# Fitting a minibinder to a GTA-gp10 family protein

How does a small protein cover a surface where greasy side chains lie among polar groups and exposed loop backbone? Burying hydrocarbon is generally favorable, but pulling water away from polar atoms has a cost. That is the problem posed by our target, a GTA-gp10 family protein from Bacillaceae.

Here is the target: MAKTANKERGESKLVLGEKEYTLRYDLNALVELEEKLGVPLSEMGKIQITIKNVRSMLWAGVIHQEPEITEREIGSYVDMENMEEVQTAITGAFSKVSTKN

And here is the 94-residue starting binder: SNLTKSDKQQLRELIKDLKKIIKKNKKQGKKDLAKAYEDLLKAVENMLKGGKKEAEKVLEKLAKTIEVSKKTPNLWIVPALTKLAMMVIVLANQ

In silico complex, binder last:
Amino acid sequence: MAKTANKERGESKLVLGEKEYTLRYDLNALVELEEKLGVPLSEMGKIQITIKNVRSMLWAGVIHQEPEITEREIGSYVDMENMEEVQTAITGAFSKVSTKN
Amino acid sequence: SNLTKSDKQQLRELIKDLKKIIKKNKKQGKKDLAKAYEDLLKAVENMLKGGKKEAEKVLEKLAKTIEVSKKTPNLWIVPALTKLAMMVIVLANQ
């Protein structure tokens, strides 16, 4: 059994298609997101939350589990029916990012 | 470092939105969600006054709010919560 450590590591679970993803925003994921969006992390709180940016955030959150997945591939599982669920899961994972260390 | 003027303005706008969603959830009888947003509101207000030292508490209350909201995902405020999370992660790691 995974103890509470997964919860403390900023993880959130999301089923997309037939697969369960664990969203995790460790430092490596945040670096990838900065490069993908072209803005430093310190300014990401001011960006517009567009569909494109949600896809990039989702992608960054899953690459720890699926290192070769593309934005297009993961984005193919997101639609208007699950967009709120996806964004909520992303926010949840961000809110659980470890700030100690 | 402490909050910038831009950070403070963003927090003040969020506080207004949090007060609206608390009032709405109370009227709709969604007491658990209203309570979670109240706890988040208090943490955000403390961070507005006390700066980045309150960042971990804000993340804690935000995580709780999201957990409570999974079963009732009527979150017109979600974009603002995403932005809050990003701001606070930066502050907590400075």
């Amino acid at each position: 059994m995974a103890k509470t450590a997964n919860k403390e590591r900023g993880e959130s679970k999301l089923v997309l298609g037939e697969k369960e993803y664990t969203l995790r925003y460790d430092l490596n994921a945040l670096v990838e997101l900065e490069e993908k969006l072209g803005v430093p992390l310190s300014e990401m709180g001011k960006i517009q939350i567009t569909i494109k940016n949600v896809r990039s955030m989702l992608w960054a959150g899953v690459i720890h589990q699926e290192p070769e997945i593309t934005e297009r591939e993961i984005g193919s599982y997101v639609d208007m029916e699950n967009m709120e669920e996806v964004q909520t899961a992303i926010t949840g994972a961000f809110s659980k990012v470890s700030t100690k260390n | 470092s402490n909050l910038t003027k831009s950070d403070k303005q963003q927090l003040r706008e969020l506080i207004k939105d949090l007060k609206k969603i608390i009032k709405k959830n109370k009227k709709q009888g969604k007491k658990d969600l209203a309570k979670a947003y109240e706890d988040l509101l208090k943490a955000v207000e403390n961070m507005l006054k006390g700066g980045k030292k309150e960042a971990e508490k804000v993340l804690e209350k935000l995580a709780k709010t999201i957990e409570v909201s999974k079963k009732t995902p009527n979150l017109w405020i979600v974009p603002a919560l995403t932005k809050l999370a990003m701001m606070v992660i930066v502050l907590a790691n400075q």

Every structure and binding effect here is a computed, presumably sensible guess; nothing is measured. We compare each design with the running best, initially the starting binder, which meets the target mainly through helices 3 and 4 and the loop between them. All mutations are in the binder.

## I89V

I89V is predicted to leave the stability of the complex about the same. On binder helix 4, Ile89 rests against target Phe94 and Val97. Valine is a carbon smaller, but this design cannot be placed reliably, so its contacts are unknown. We keep the starting binder.

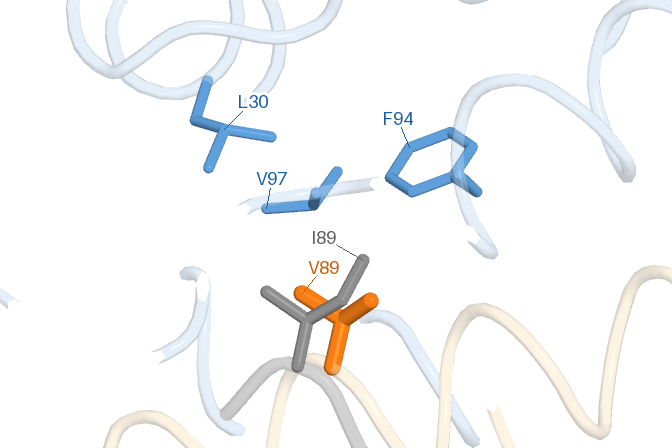
I89V near target Leu30, Phe94 and Val97, with the old side chain gray, the new one orange and target residues blue. Only one of the repeated predictions is pictured each time, with dashes for its possible hydrogen bonds; the description keeps to bonds found in a majority of the models.

## K83M

K83M is predicted to destabilize the complex. Binder Lys83, also on helix 4, leans on target Ile49. Methionine keeps a long chain but lacks the charged tip, so polarity may be useful here, though the new arrangement is too uncertain to tell.

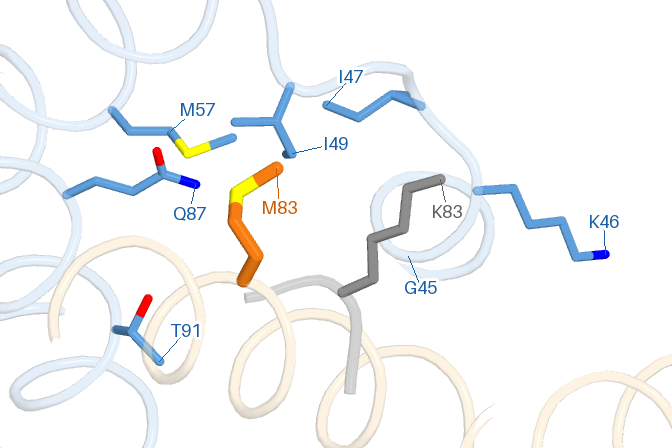
K83M overlaid on the earlier pose, with target Gly45, Lys46, Ile47 and Ile49.

## A63E+L81H

Together, A63E+L81H are predicted to destabilize the complex. Binder Ala63 on helix 3 touches target Lys96, while binder Leu81 on helix 4 grazes target Thr91. Both replacements are more polar, but without a trustworthy pose or separate changes, we can blame neither.

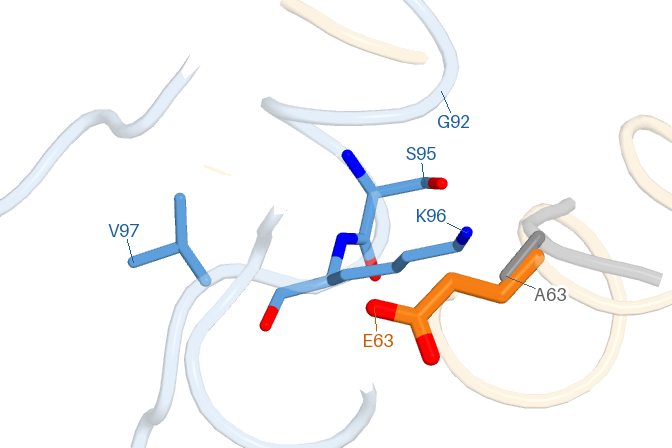
A63E overlaid on the earlier pose, with target Gly92, Ser95, Lys96 and Val97.

## I89H

I89H is predicted to stabilize the complex greatly, and becomes the running best. Where isoleucine only presses against target Phe94 and Val97, histidine keeps the Phe94 contact and hydrogen-bonds to that residue's backbone. A ring that both packs and satisfies a polar group probably explains the gain, even as binder Val90 loses touch with target Ser42.

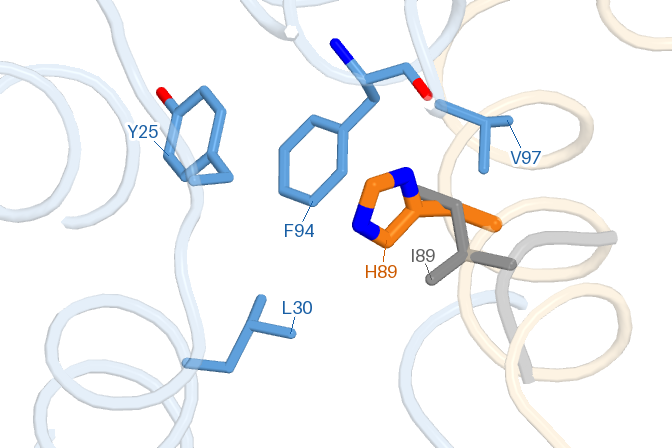
I89H with target Tyr25, Leu30, Phe94 and Val97.

## L62V

L62V is predicted to stabilize the complex strongly, and we carry it forward. Both side chains reach from helix 3 to target Ser95. The new contacts lie elsewhere: binder Gln10, Trp76 and Leu81 now meet target Glu43, Glu84 and Thr91, respectively. Perhaps the smaller valine lets the binder settle closer.

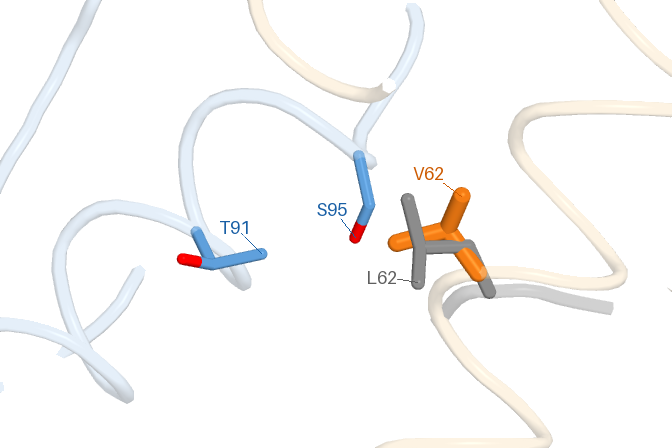
L62V beside target Thr91 and Ser95.

## H89F

With H89F, the prediction is a large destabilization. In the running best, binder His89 hydrogen-bonds to the backbone of target Tyr25, Phe94 and Lys96, and nestles against Tyr25, Leu30 and Phe94. Phenylalanine touches target Leu30, Phe94 and Val97, but has no ring nitrogens to make those bonds, the likely cause. The binder also shifts, and its helix 1 loses contacts with target Ser42 and Glu43.

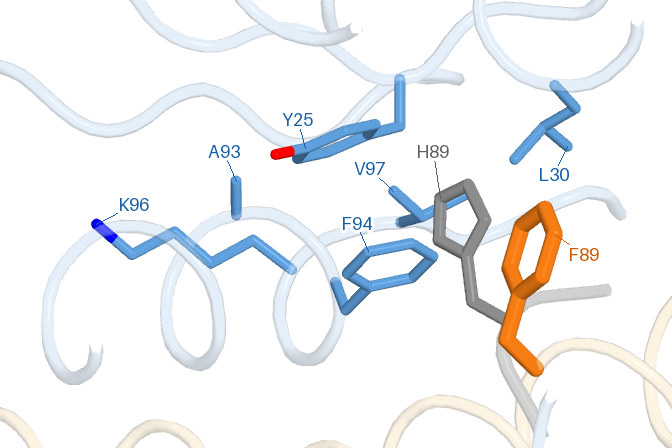
H89F among target Tyr25, Leu30, Phe94, Lys96 and Val97.

## L59V

L59V is predicted to destabilize the complex severely. On helix 3, leucine covers target Ser95 and Val97, whereas valine meets Ser95 and Lys96. Binder His89 also loses its bond to the target's Lys96 backbone. Leucine's longer reach may help hold this stretch of the target in place.

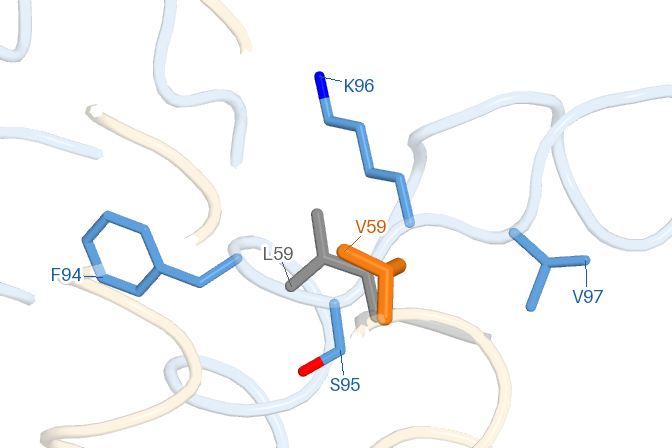
L59V with target Phe94, Ser95, Lys96 and Val97.

## N46D+H89P

The pair N46D+H89P is predicted to destabilize the complex greatly. Binder position 46, on helix 2, has no lasting target contact either way, while proline gives up all of histidine's. Since proline also disrupts helices, it is the likelier culprit, although this design does not isolate it.

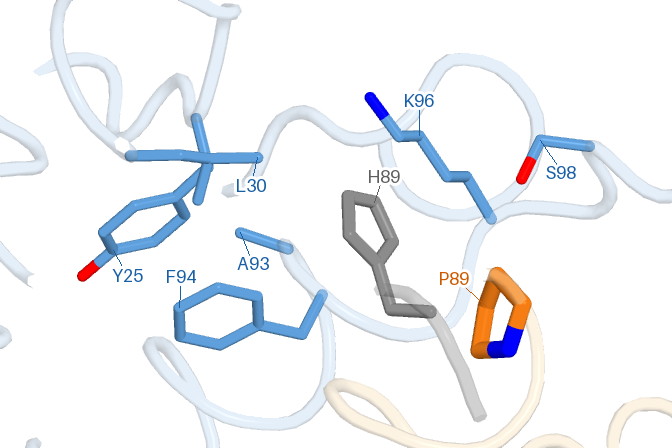
H89P with target Tyr25, Leu30, Phe94 and Lys96.

## I77V

For I77V, predicted stability hardly moves. In the binder's loop, Ile77 lies against target Gln87 and Thr88, and valine retains only Thr88. The extra contact seems to be worth little, and the running best stands.

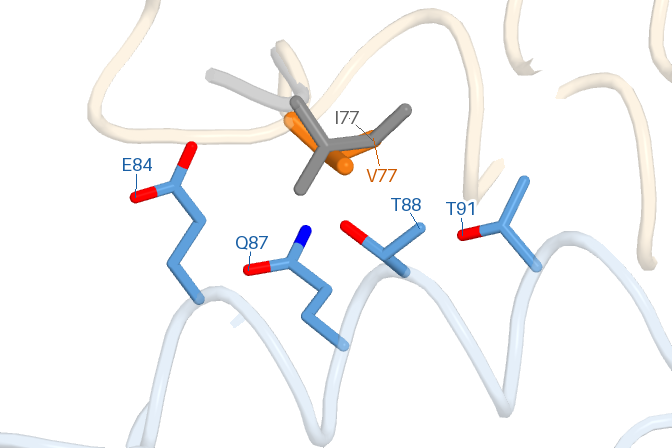
I77V near target Glu84, Gln87, Thr88 and Thr91.

## I77K

I77K is predicted to be roughly neutral, so isoleucine stays. Lysine lets go of target Gln87 and Thr88, and binder Trp76 parts from target Glu84. That such different side chains fare alike suggests binder position 77 contributes little.

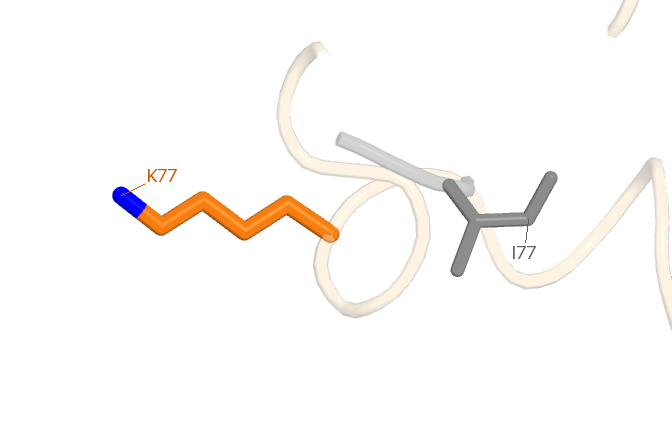
I77K with the old binder overlaid on the new pose, and no target residue near enough to draw.

## L59F+I66F

A large destabilization is predicted for L59F+I66F. On helix 3, binder Leu59 meets target Ser95 and Val97, and binder Ile66 meets target Thr91. Aromatic rings may overcrowd this face, but no dependable pose emerges, and either mutation could be responsible.

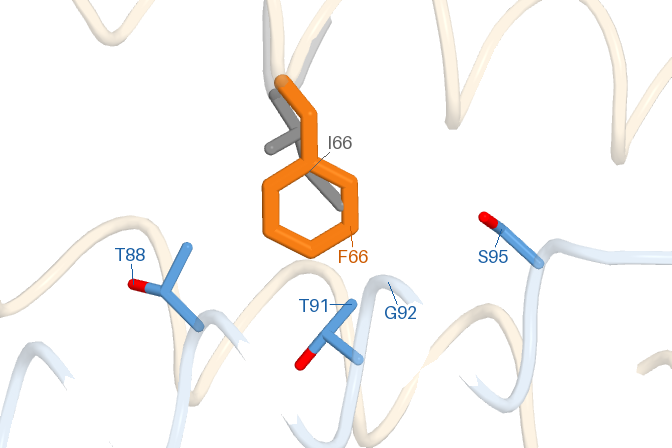
I66F overlaid on the earlier pose, with target Thr88, Thr91, Gly92 and Ser95.

## W76P+K83N

W76P+K83N is predicted to stabilize the complex, and both mutations enter the running best. In the binder's loop, proline touches target Glu84 just as tryptophan does. Binder Asn83 keeps lysine's contacts with target Gly45 and Ile49 and adds hydrogen bonds to the backbone of Met44 and Ile47.

Elsewhere, binder Asn93 gains a bond to target Ser98, while helix 1 loses contacts with target Glu43 and Gly45. An amide suits exposed backbone, and proline may stiffen its loop, so either could contribute.

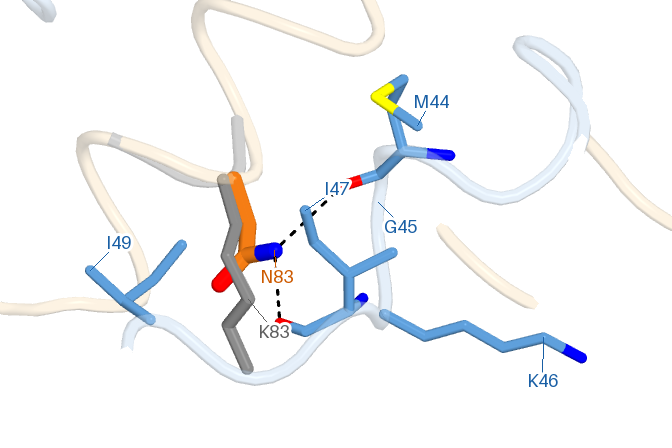
K83N beside target Met44, Gly45, Lys46, Ile47 and Ile49.

## N83K+H89F

N83K+H89F is predicted to destabilize the complex. Lysine lies against target Gly45, Ile47 and Ile49, and phenylalanine against target Tyr25, Leu30 and Phe94, but both positions lose their hydrogen bonds to target backbone. Packing alone apparently cannot compensate, though we cannot divide the loss between the mutations.

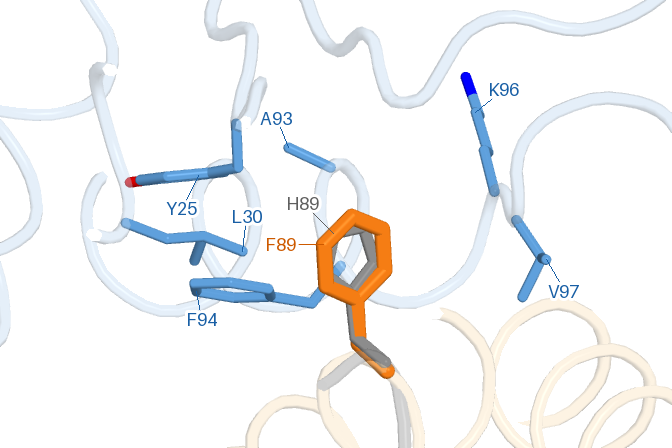
H89F with target Tyr25, Leu30, Phe94 and Lys96.

## L81M

L81M makes no appreciable difference to predicted stability. Leucine rests on target Thr91, which the more flexible methionine only brushes, and binder Asn93 loses its bond to target Ser98. Neither contact appears decisive, and we keep leucine.

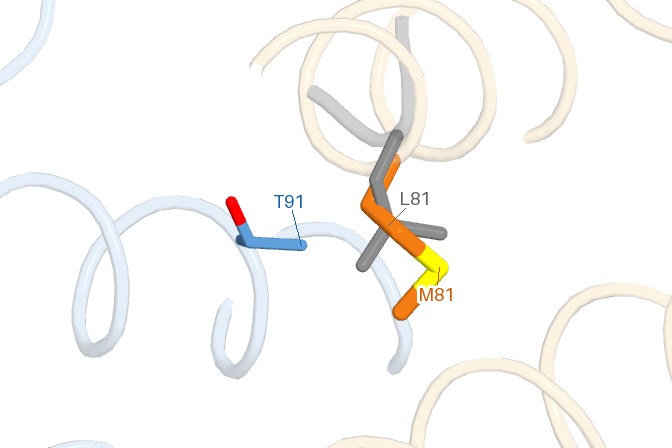
L81M next to target Thr91.

## V62I

V62I is predicted to destabilize the complex sharply. Isoleucine still touches target Ser95, but binder Gln10 and Asn83 lose bonds to the backbone of target Ser42 and Met44, respectively. New bonds form to target Gly45 and Lys46, apparently without compensating. Since leucine and isoleucine both fare far worse than valine, small size probably matters more here than branching.

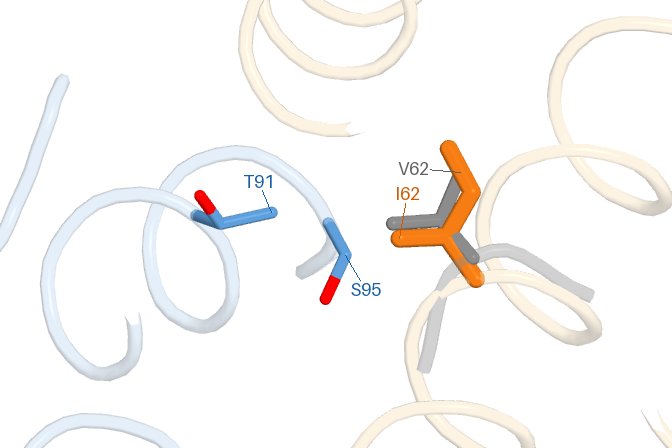
V62I beside target Thr91 and Ser95.

## D7E+L75S

D7E+L75S leaves predicted stability essentially unchanged and is not carried forward. Neither binder position, 7 on helix 1 or 75 in the loop, keeps a consistent target contact before or after, which fits the outcome.

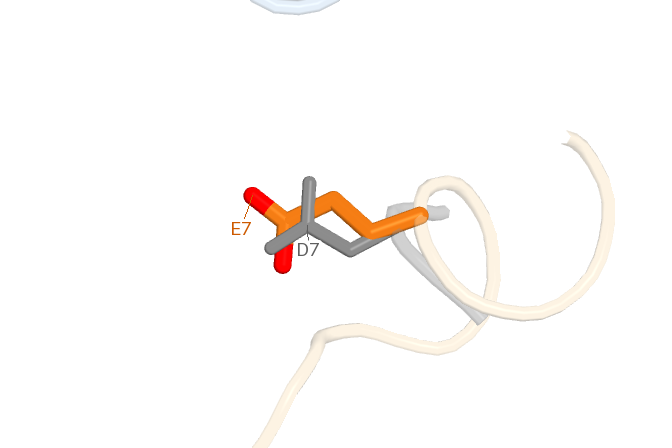
D7E, with no target residue close enough to show.

## P79Q

P79Q is predicted to destabilize the complex greatly. Both residues touch target Ile49, so the local contact does not explain it. Proline may instead shape the loop leading into helix 4. Although some contacts appear elsewhere, binder Leu81 loses target Thr91, and binder Thr82 its bond to target Gln87.

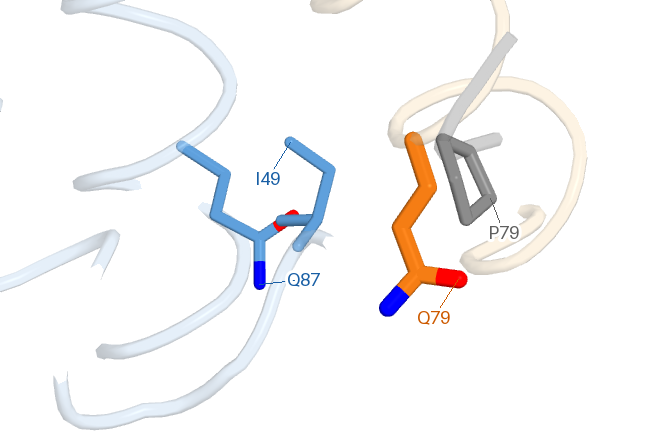
P79Q with target Ile49 and Gln87.

## T82W

Destabilization is the prediction for T82W. On helix 4, threonine touches target Ile49 and hydrogen-bonds to Gln87 and Thr91. Tryptophan reaches target Ile49, Val54, Met57 and Ile90 and bonds to the Ile47 backbone. Broader contact seemingly does not repay the loss of threonine's bonds and of some packing by the binder's neighboring Leu81 and Asn83.

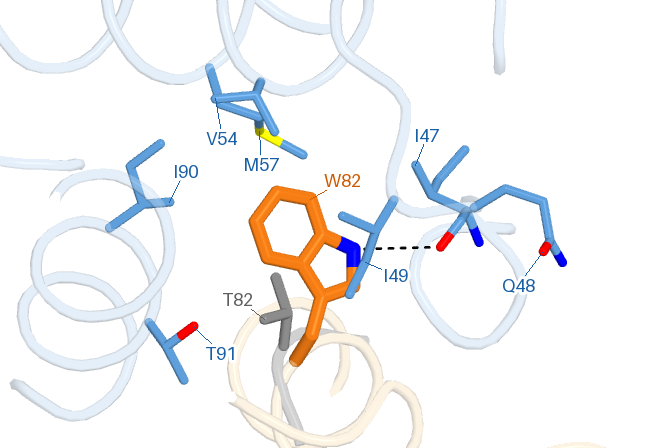
T82W among target Ile47, Ile49, Val54, Met57, Ile90 and Thr91.

## E56K

E56K is predicted neither to stabilize nor to destabilize the complex noticeably, so glutamate remains. Binder Glu56 on helix 3 touches target Val97, while lysine finds no lasting partner. Neither that contact nor the sign of the charge seems important.

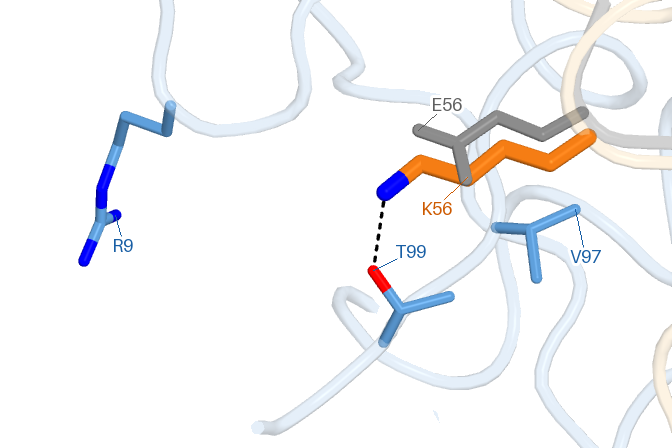
E56K near target Arg9, Val97 and Thr99.

## L62V+W76P+K83N+I89H

The best design overall carries L62V+W76P+K83N+I89H, which together are predicted to stabilize the complex greatly relative to the start. Its interface is modelled with confidence.

Its sequence is: SNLTKSDKQQLRELIKDLKKIIKKNKKQGKKDLAKAYEDLLKAVENMLKGGKKEAEKVLEKVAKTIEVSKKTPNLPIVPALTNLAMMVHVLANQ

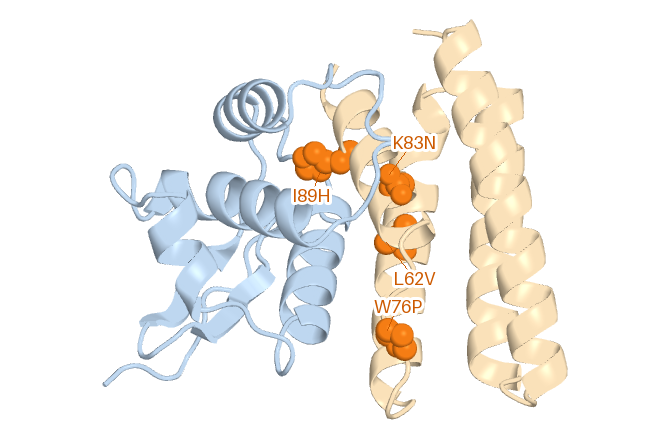
The whole final complex, with the target pale blue, the binder pale orange and side chains that differ from the start as orange spheres.

So what does this target want? The predictions favor a helix that packs against hydrophobic side chains while hydrogen-bonding to the backbone around them. On binder helix 4, that means histidine at 89 for target Tyr25, Phe94 and Lys96, and a small hydroxyl side chain at 82 for target Gln87 and Thr91. Asparagine at binder position 83 reaches the backbone of target Met44 and Ile47, though its gain is seen only alongside binder Pro76. Between these anchors, binder Met86, never varied here, covers target Met44, Ile47, Met57 and Phe94.

Elsewhere in the binder, the predictions favor compact valine at 62, longer leucine at 59 and proline at 79, while positions 56 and 77 look tolerant. They argue against enlarging 62 or 82, shortening 59, putting aromatic rings at 59 and 66 together, or trading the polar groups at 83 and 89 for purely hydrophobic ones.